Designing a minibinder against a YdeI/OmpD-associated protein

Let's begin with a tyrosine. It sits on a helix of our target, a bacteriocin-protection protein of the YdeI/OmpD-associated family from Bacteroidota, and offers a broad aromatic ring in a neighborhood rich in lysines.

Here is the target: MNKEEIEHFYPETKQHWREWLANNHLHKNAVWLIHFKKNSGKPSVAWTDAVDEALCFGWIDSKAVTIDTDSYKQFYTKRKPKSTWSQVNKDKVERLIADGKMKEAGLKCIEIAKQNGSWTILDCIDALEIPKELELAFASNDGSKEKFEALSKSKRKLMLYNLMVAKTEVTKSKRIAEILELIK

And here is our starting binder, a 92-residue miniprotein: GEKRVSPYLELEISEDEEGFILKATVYDKGGEPVYTAYIRIKSEEKLDRFVKDLEEFAEMLEEVYKSTGMEIGEEYMVELYKEAIEELEEEN

The two are predicted to dock like this:
């Protein structure tokens, strides 16, 4: 399939979206989902329902693009193995499993995330856990840990997120240096 | 006045005889407001600090969004904005 040729799909109900996913989730890599806003008067799957159905099949939403005053399109793709899991999405999955809606593809995404650490990384960030590499950097720079801890909780979470999702050691080292420079 | 600080955060300041009201609105990617907070602030100095803090947070978040290849999920991005705003509410 040509990567530049992305299907546009307009589901009027969550069942129409679920049927598309059931038929396509293994063989398609992406789709633009057309949504009409509530006050347009046109039938449209609710955004929250669309996200729930995607979770069932191991798919995830991302960027949205406005079409006009009454409509927008939302990009959906297969969830990447190292995609992070928020508590909101964990709560959704727990409910979807209890309701019998989760499919094998969705459950496999959870299993992969648990095996590679992506399932718990946001929990660690929310707890403000300092990764080993950053602890070592603080130990080598007198007073730096205290300055980091004096930052607001939200700023610390964001710095920790940026560091902990780095894919290479070079990037990780760069981001540690940036943290040390900012708190200097 | 009002200012869109990022694609996801809008700040609006109004003034009355008791001081200022900072309205912070968080939007989803579709442009729908998903969280709104009203913070009553008595001093201009504190207002300026709160606005600066939110602007700096929004700038940091945008840099992280770009650096992670836009993989930070929309729901988590919204939660981070909410937490930043709530932190200011609790300080106030």
């Amino acid at each position: 399939m040509n990567k530049e040729e992305i299907e546009h799909f307009y589901p009027e109900t969550k069942q129409h979206w679920r049927e598309w996913l059931a038929n396509n989730h293994l063989h398609k890599n992406a789709v633009w989902l057309i949504h009409f806003k509530k006050n347009s008067g046109k039938p449209s799957v609710a955004w929250t329902d669309a996200v729930d159905e995607a979770l069932c099949f191991g798919w995830i939403d991302s960027k949205a693009v406005t079409i006009d005053t009454d409509s927008y399109k939302q990009f959906y793709t297969k969830r990447k193995p190292k995609s992070t899991w928020s508590q909101v999405n964990k709560d959704k999955v727990e409910r979807l499993i209890a309701d019998g809606k989760m499919k094998e593809a969705g459950l496999k995404c959870i299993e992969i995330a648990k095996q590679n650490g992506s399932w718990t990384i946001l929990d660690c960030i929310d707890a403000l856990e300092i990764p080993k590499e950053l602890e070592l950097a603080f130990a080598s720079n007198d007073g730096s840990k205290e300055k980091f801890e004096a930052l607001s909780k939200s700023k610390r979470k964001l710095m920790l997120y940026n560091l902990m999702v780095a894919k290479t050691e070079v990037t990780k080292s760069k981001r540690i240096a940036e943290i040390l420079e900012l708190i200097k | 006045g009002e200012k869109r600080v990022s694609p996801y955060l809008e700040l609006e300041i109004s003034e009355d005889e008791e001081g200022f009201i900072l309205k912070a609105t968080v939007y989803d990617k579709g442009g729908e407001p998903v969280y709104t907070a009203y913070i009553r602030i008595k001093s201009e100095e504190k207002l300026d600090r709160f606005v600066k803090d939110l602007e700096e947070f929004a700038e940091m978040l945008e840099e992280v969004y770009k650096s992670t290849g836009m993989e930070i999920g929309e729901e988590y991005m919204v939660e981070l904005y909410k937490e930043a705003i709530e932190e200011l509410e609790e300080e106030n």

All the structures and binding outcomes that follow are computed, and none is measured.

That tyrosine is target Y161. At the start, binder V64, I72 and Y76 gather around it, while the binder's first helix covers target L158. Each mutant is built on, and compared with, the best design so far.

1. From what the model says, V34L/M70D likely enhances binding. Neither original residue has a steady contact. Now L34, on the binder's third strand, reaches target W47, and D70, in a loop, rests against target S62. A longer greasy side chain plausibly suits the tryptophan ring, but we can't divide the credit. We carry both mutations forward.

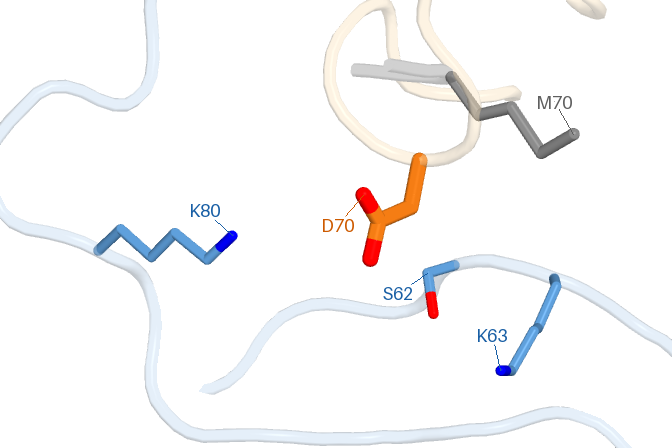
M70D with target S62, K63 and K80, showing the old side chain in gray, the new one in orange and target residues in blue. Only one of the repeated predictions is pictured each time, with dashes for its possible hydrogen bonds; some don't hold up in repeat predictions, and the text doesn't count them.

2. Our model suggests that L34A/A84I hinders recognition of the target. Alanine at 34 loses target W47. On the binder's second helix, A84 has a backbone hydrogen bond to target S154, whereas the bulkier isoleucine only grazes that serine. Either loss could be responsible, and we keep neither mutation.

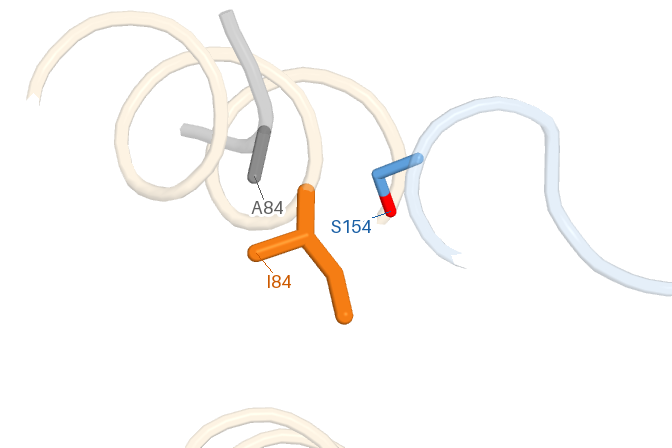
A84I with target S154.

3. For E56Y/Y76W/E79I, the model flags a large affinity loss. On the binder's first helix, position 56 trades a salt bridge with target K155 for contact with target L182. On the second, W76 keeps target S86 and Y161 but loses L122, and I79 stays against target V88 without the glutamate's hydrogen bond to S86. Lost polar partners or an oversized ring might explain it. We drop all three.

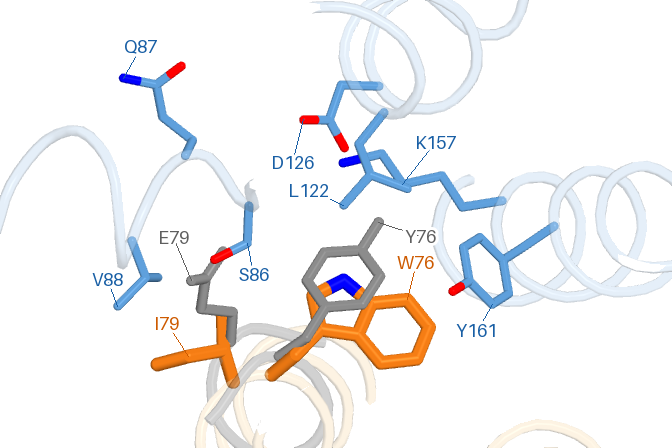
Y76W and E79I with target S86, V88, L122 and Y161.

4. The G30Q/I72M/Y76A form of the binder is predicted to grip far less tightly. In the loops, Q30 gains a backbone hydrogen bond to target K37, and M72 preserves contact with target Y161. But alanine at 76 gives up target S86, L122 and Y161, and the whole binder shifts. I suspect the missing ring, though this mutant doesn't isolate it. We set it aside.

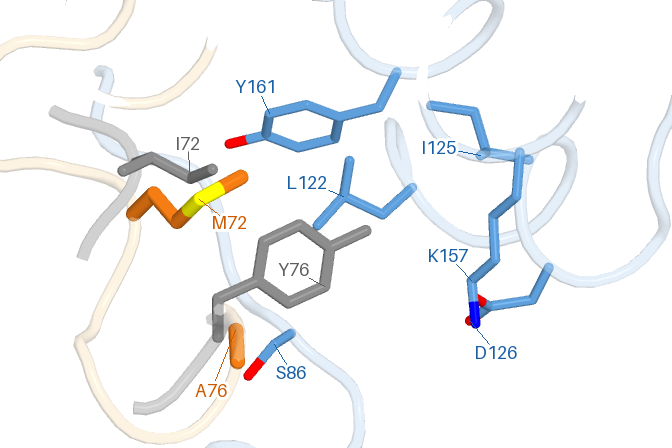
Y76A and I72M with target S86, L122 and Y161.

5. Here's the takeaway for T68M: predicted binding improves. Threonine, on the binder's first helix, only brushes target V165. Methionine lies against both V165 and Y161, so its long, flexible side chain probably fills a hydrophobic space that threonine cannot. The binder's N-terminal loop also picks up contacts with target K63, V65 and T66. This becomes the best design so far.

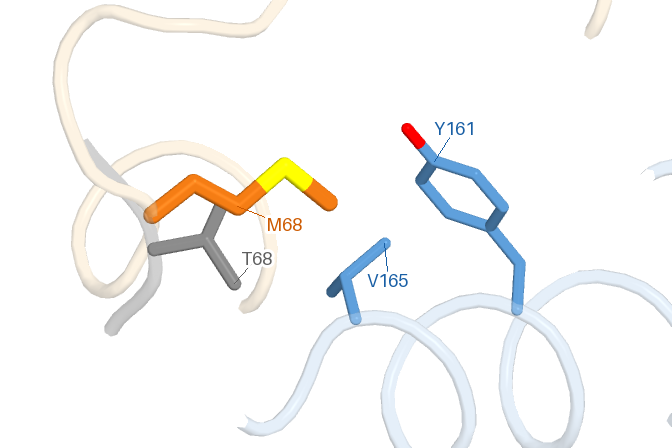
T68M with target Y161 and V165.

6. Y76R, the model says, likely diminishes binding. Arginine still touches target Y161 and forms a salt bridge with target D126, but it leaves S86 and L122. A new charge pair apparently doesn't repay the loss of an aromatic ring here. Tyrosine stays.

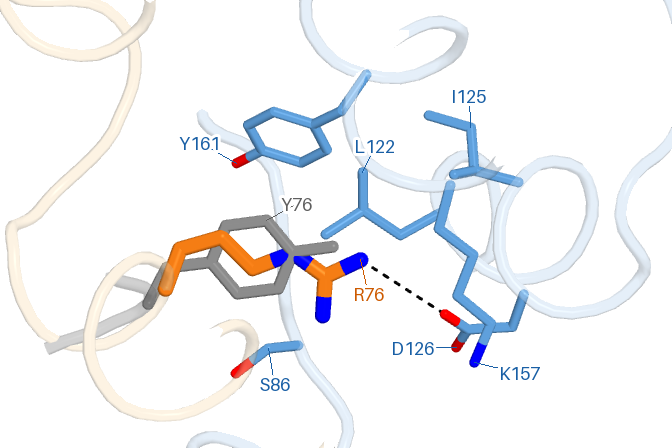
Y76R with target S86, L122, D126 and Y161.

7. Our model suggests that K29P/Y76F/E87D enhances recognition. In its binder loop, P29 gives up the lysine's contacts with target A64 and Q74, keeps Y72 and adds W47. Proline often sits well against aromatic rings. F76 retains only target Y161. D87, on the second helix, preserves the hydrogen bonds to target S154 and the backbone of K153 and S154, a natural job for a short acid at the start of a target helix. We can't single out a cause, and all three go forward.

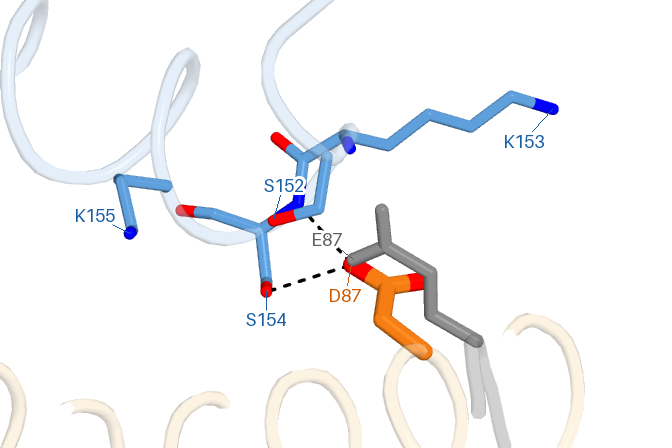
E87D with target S152, K153 and S154.

8. K3L is flagged as probably neutral for affinity. K3, in the binder's N-terminal loop, makes backbone hydrogen bonds with target T66, while leucine has no steady contact. That attachment seems to contribute little. With no clear gain, we keep lysine.

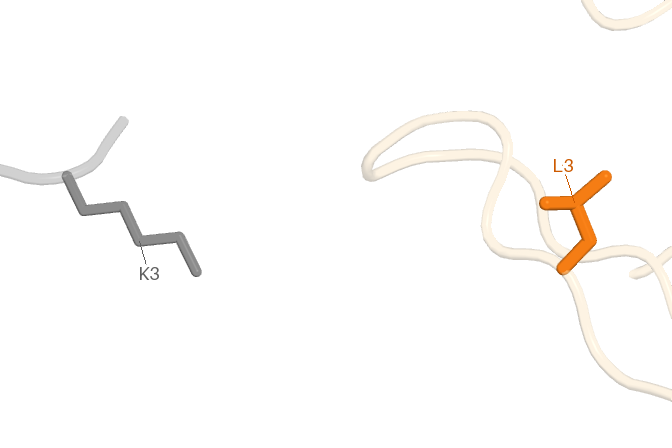
K3L, with the old binder laid onto the new pose and no target residue near enough to draw.

9. The K3Q/F76L/E83H form is expected to grip less tightly. Q3 preserves the backbone bonds to target T66. Leucine at 76, however, only skims target Y161, and histidine at 83, on the second helix, loses the glutamate's salt bridge with target K157. Those two are the likelier culprits. Nothing carries forward.

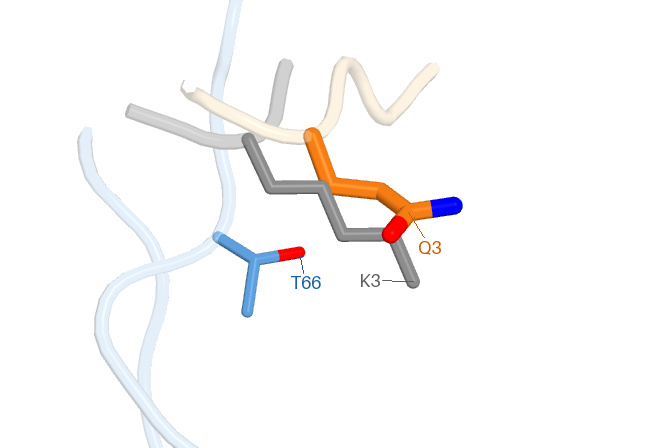
K3Q with target T66.

10. The takeaway for R4E/E74I is that predicted binding holds steady. Binder loop position 4 loses target K63. On the second helix, I74 keeps target W47 and the backbone bond to target D61. It removes an acid from beside D61, but also a hydrogen bond to target Q74. These effects may cancel, and we keep the original residues.

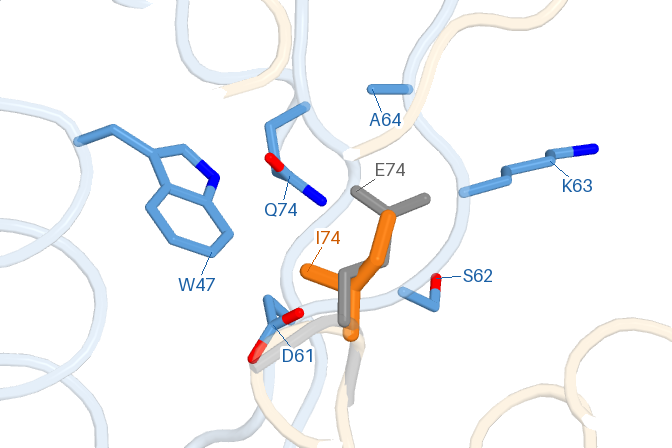
E74I with target W47, D61 and Q74.

11. From what the model says, K3L/P29Q likely has no effect on binding. This time L3 retains a backbone bond to target T66. Q29 keeps target W47 and Y72, adds A64 and hydrogen-bonds to Q74. So proline doesn't look essential, but the extra contacts bring no clear benefit, and we adopt neither mutation.

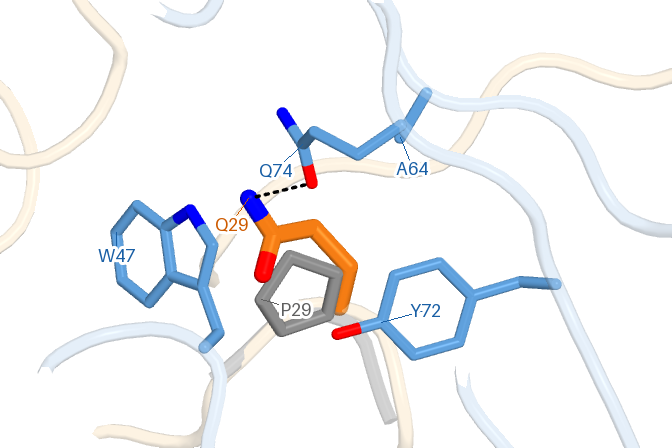
P29Q with target W47, A64, Y72 and Q74.

12. Our model suggests that E2K/S67W severely hinders recognition. Reversing the charge in the binder's N-terminal loop removes a salt bridge with target K73 and contact with V65. W67, on the first helix, keeps target V165 and reaches K167. Charge repulsion or crowding could be at work, though the contacts alone don't explain so large a drop. We discard both.

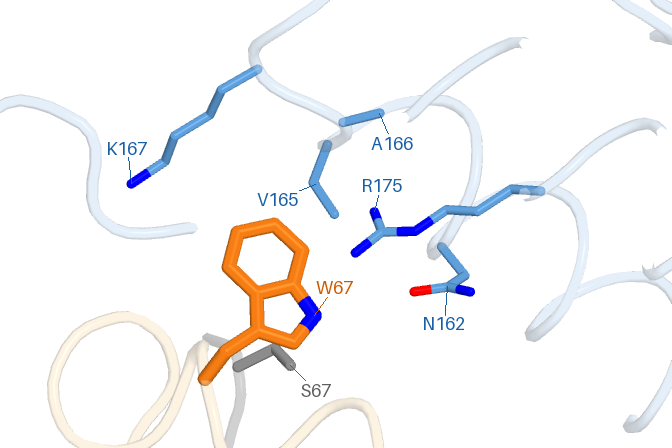
S67W with target V165 and K167.

13. For E71M, the model flags little change in affinity. Both residues hold target S83 and T84 through backbone hydrogen bonds from this binder loop, which may be why the side chain hardly matters. Glutamate stays.

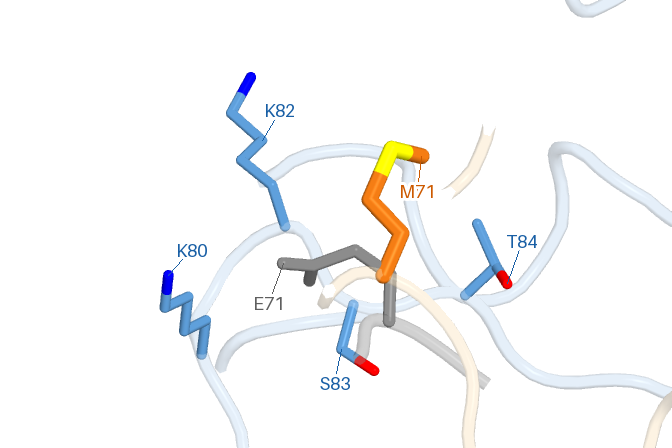
E71M with target S83 and T84.

14. The P7S form is predicted to grip about as tightly. Proline in this binder loop touches target W47 and serine doesn't. Other binder residues surround that ring, so this contact is perhaps dispensable. We keep proline.

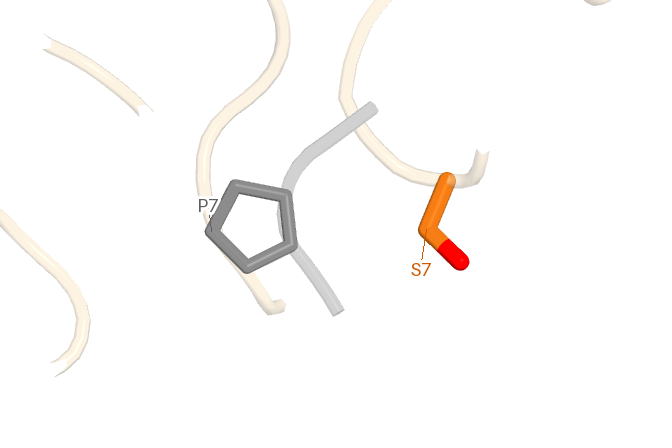
P7S, with the old binder laid onto the new pose and no target residue near enough to draw.

15. Here's the takeaway for F76K: predicted binding deteriorates. Lysine still reaches target Y161, but binder V64 loses that ring and binder M60 loses target N162. As with arginine, a flexible, charged side chain seems a poor substitute for a flat ring. Phenylalanine stays.

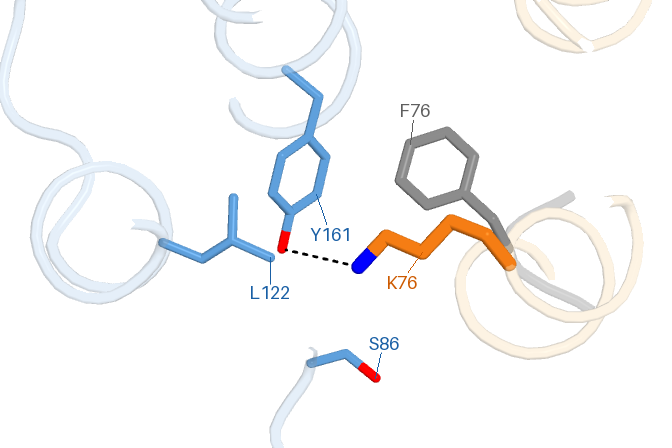
F76K with target S86, L122 and Y161.

Our overall best is therefore mutant 7, which carries K29P/V34L/T68M/M70D/Y76F/E87D. Its modelled interface is confident, and it is predicted to bind far better than the start.

Here is its sequence: GEKRVSPYLELEISEDEEGFILKATVYDPGGEPLYTAYIRIKSEEKLDRFVKDLEEFAEMLEEVYKSMGDEIGEEFMVELYKEAIEDLEEEN

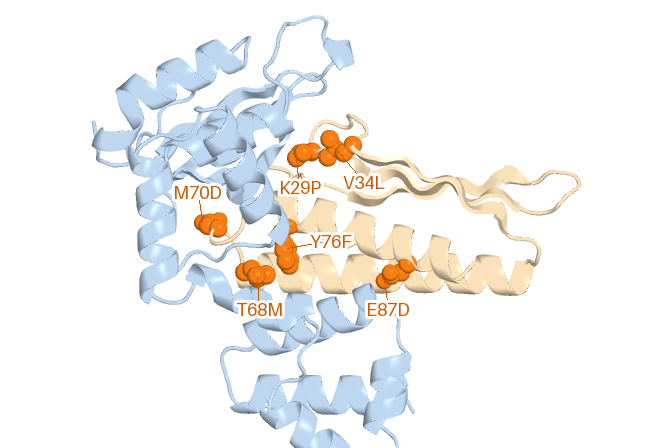
The final complex, with the target in pale blue, the binder in pale orange and side chains that differ from the start as orange spheres.

So what does this target want? The predictions favor hydrophobic cover for the helix bearing target L158, Y161 and V165, supplied by binder F57, M60, L61, V64 and M68. Methionine at 68 is the one gain we can assign to a single mutation. At binder 76 they favor phenylalanine or tyrosine. Arginine and lysine each do worse there, as do the combinations containing alanine, leucine or tryptophan.

Target W47 offers a second patch, where the favored designs place leucine from binder 34. Around the edges, they keep acids at binder 2 and 83, facing target K73 and K157, and at 87, bonding to target S154. These preferences are less certain because they come from combined mutations, as do the cautions against bulk at binder 67 and 84. Binder loop positions 3, 7, 29 and 71 look more forgiving. Above all, the predictions advise against giving up the ring beside target Y161, even in exchange for a salt bridge.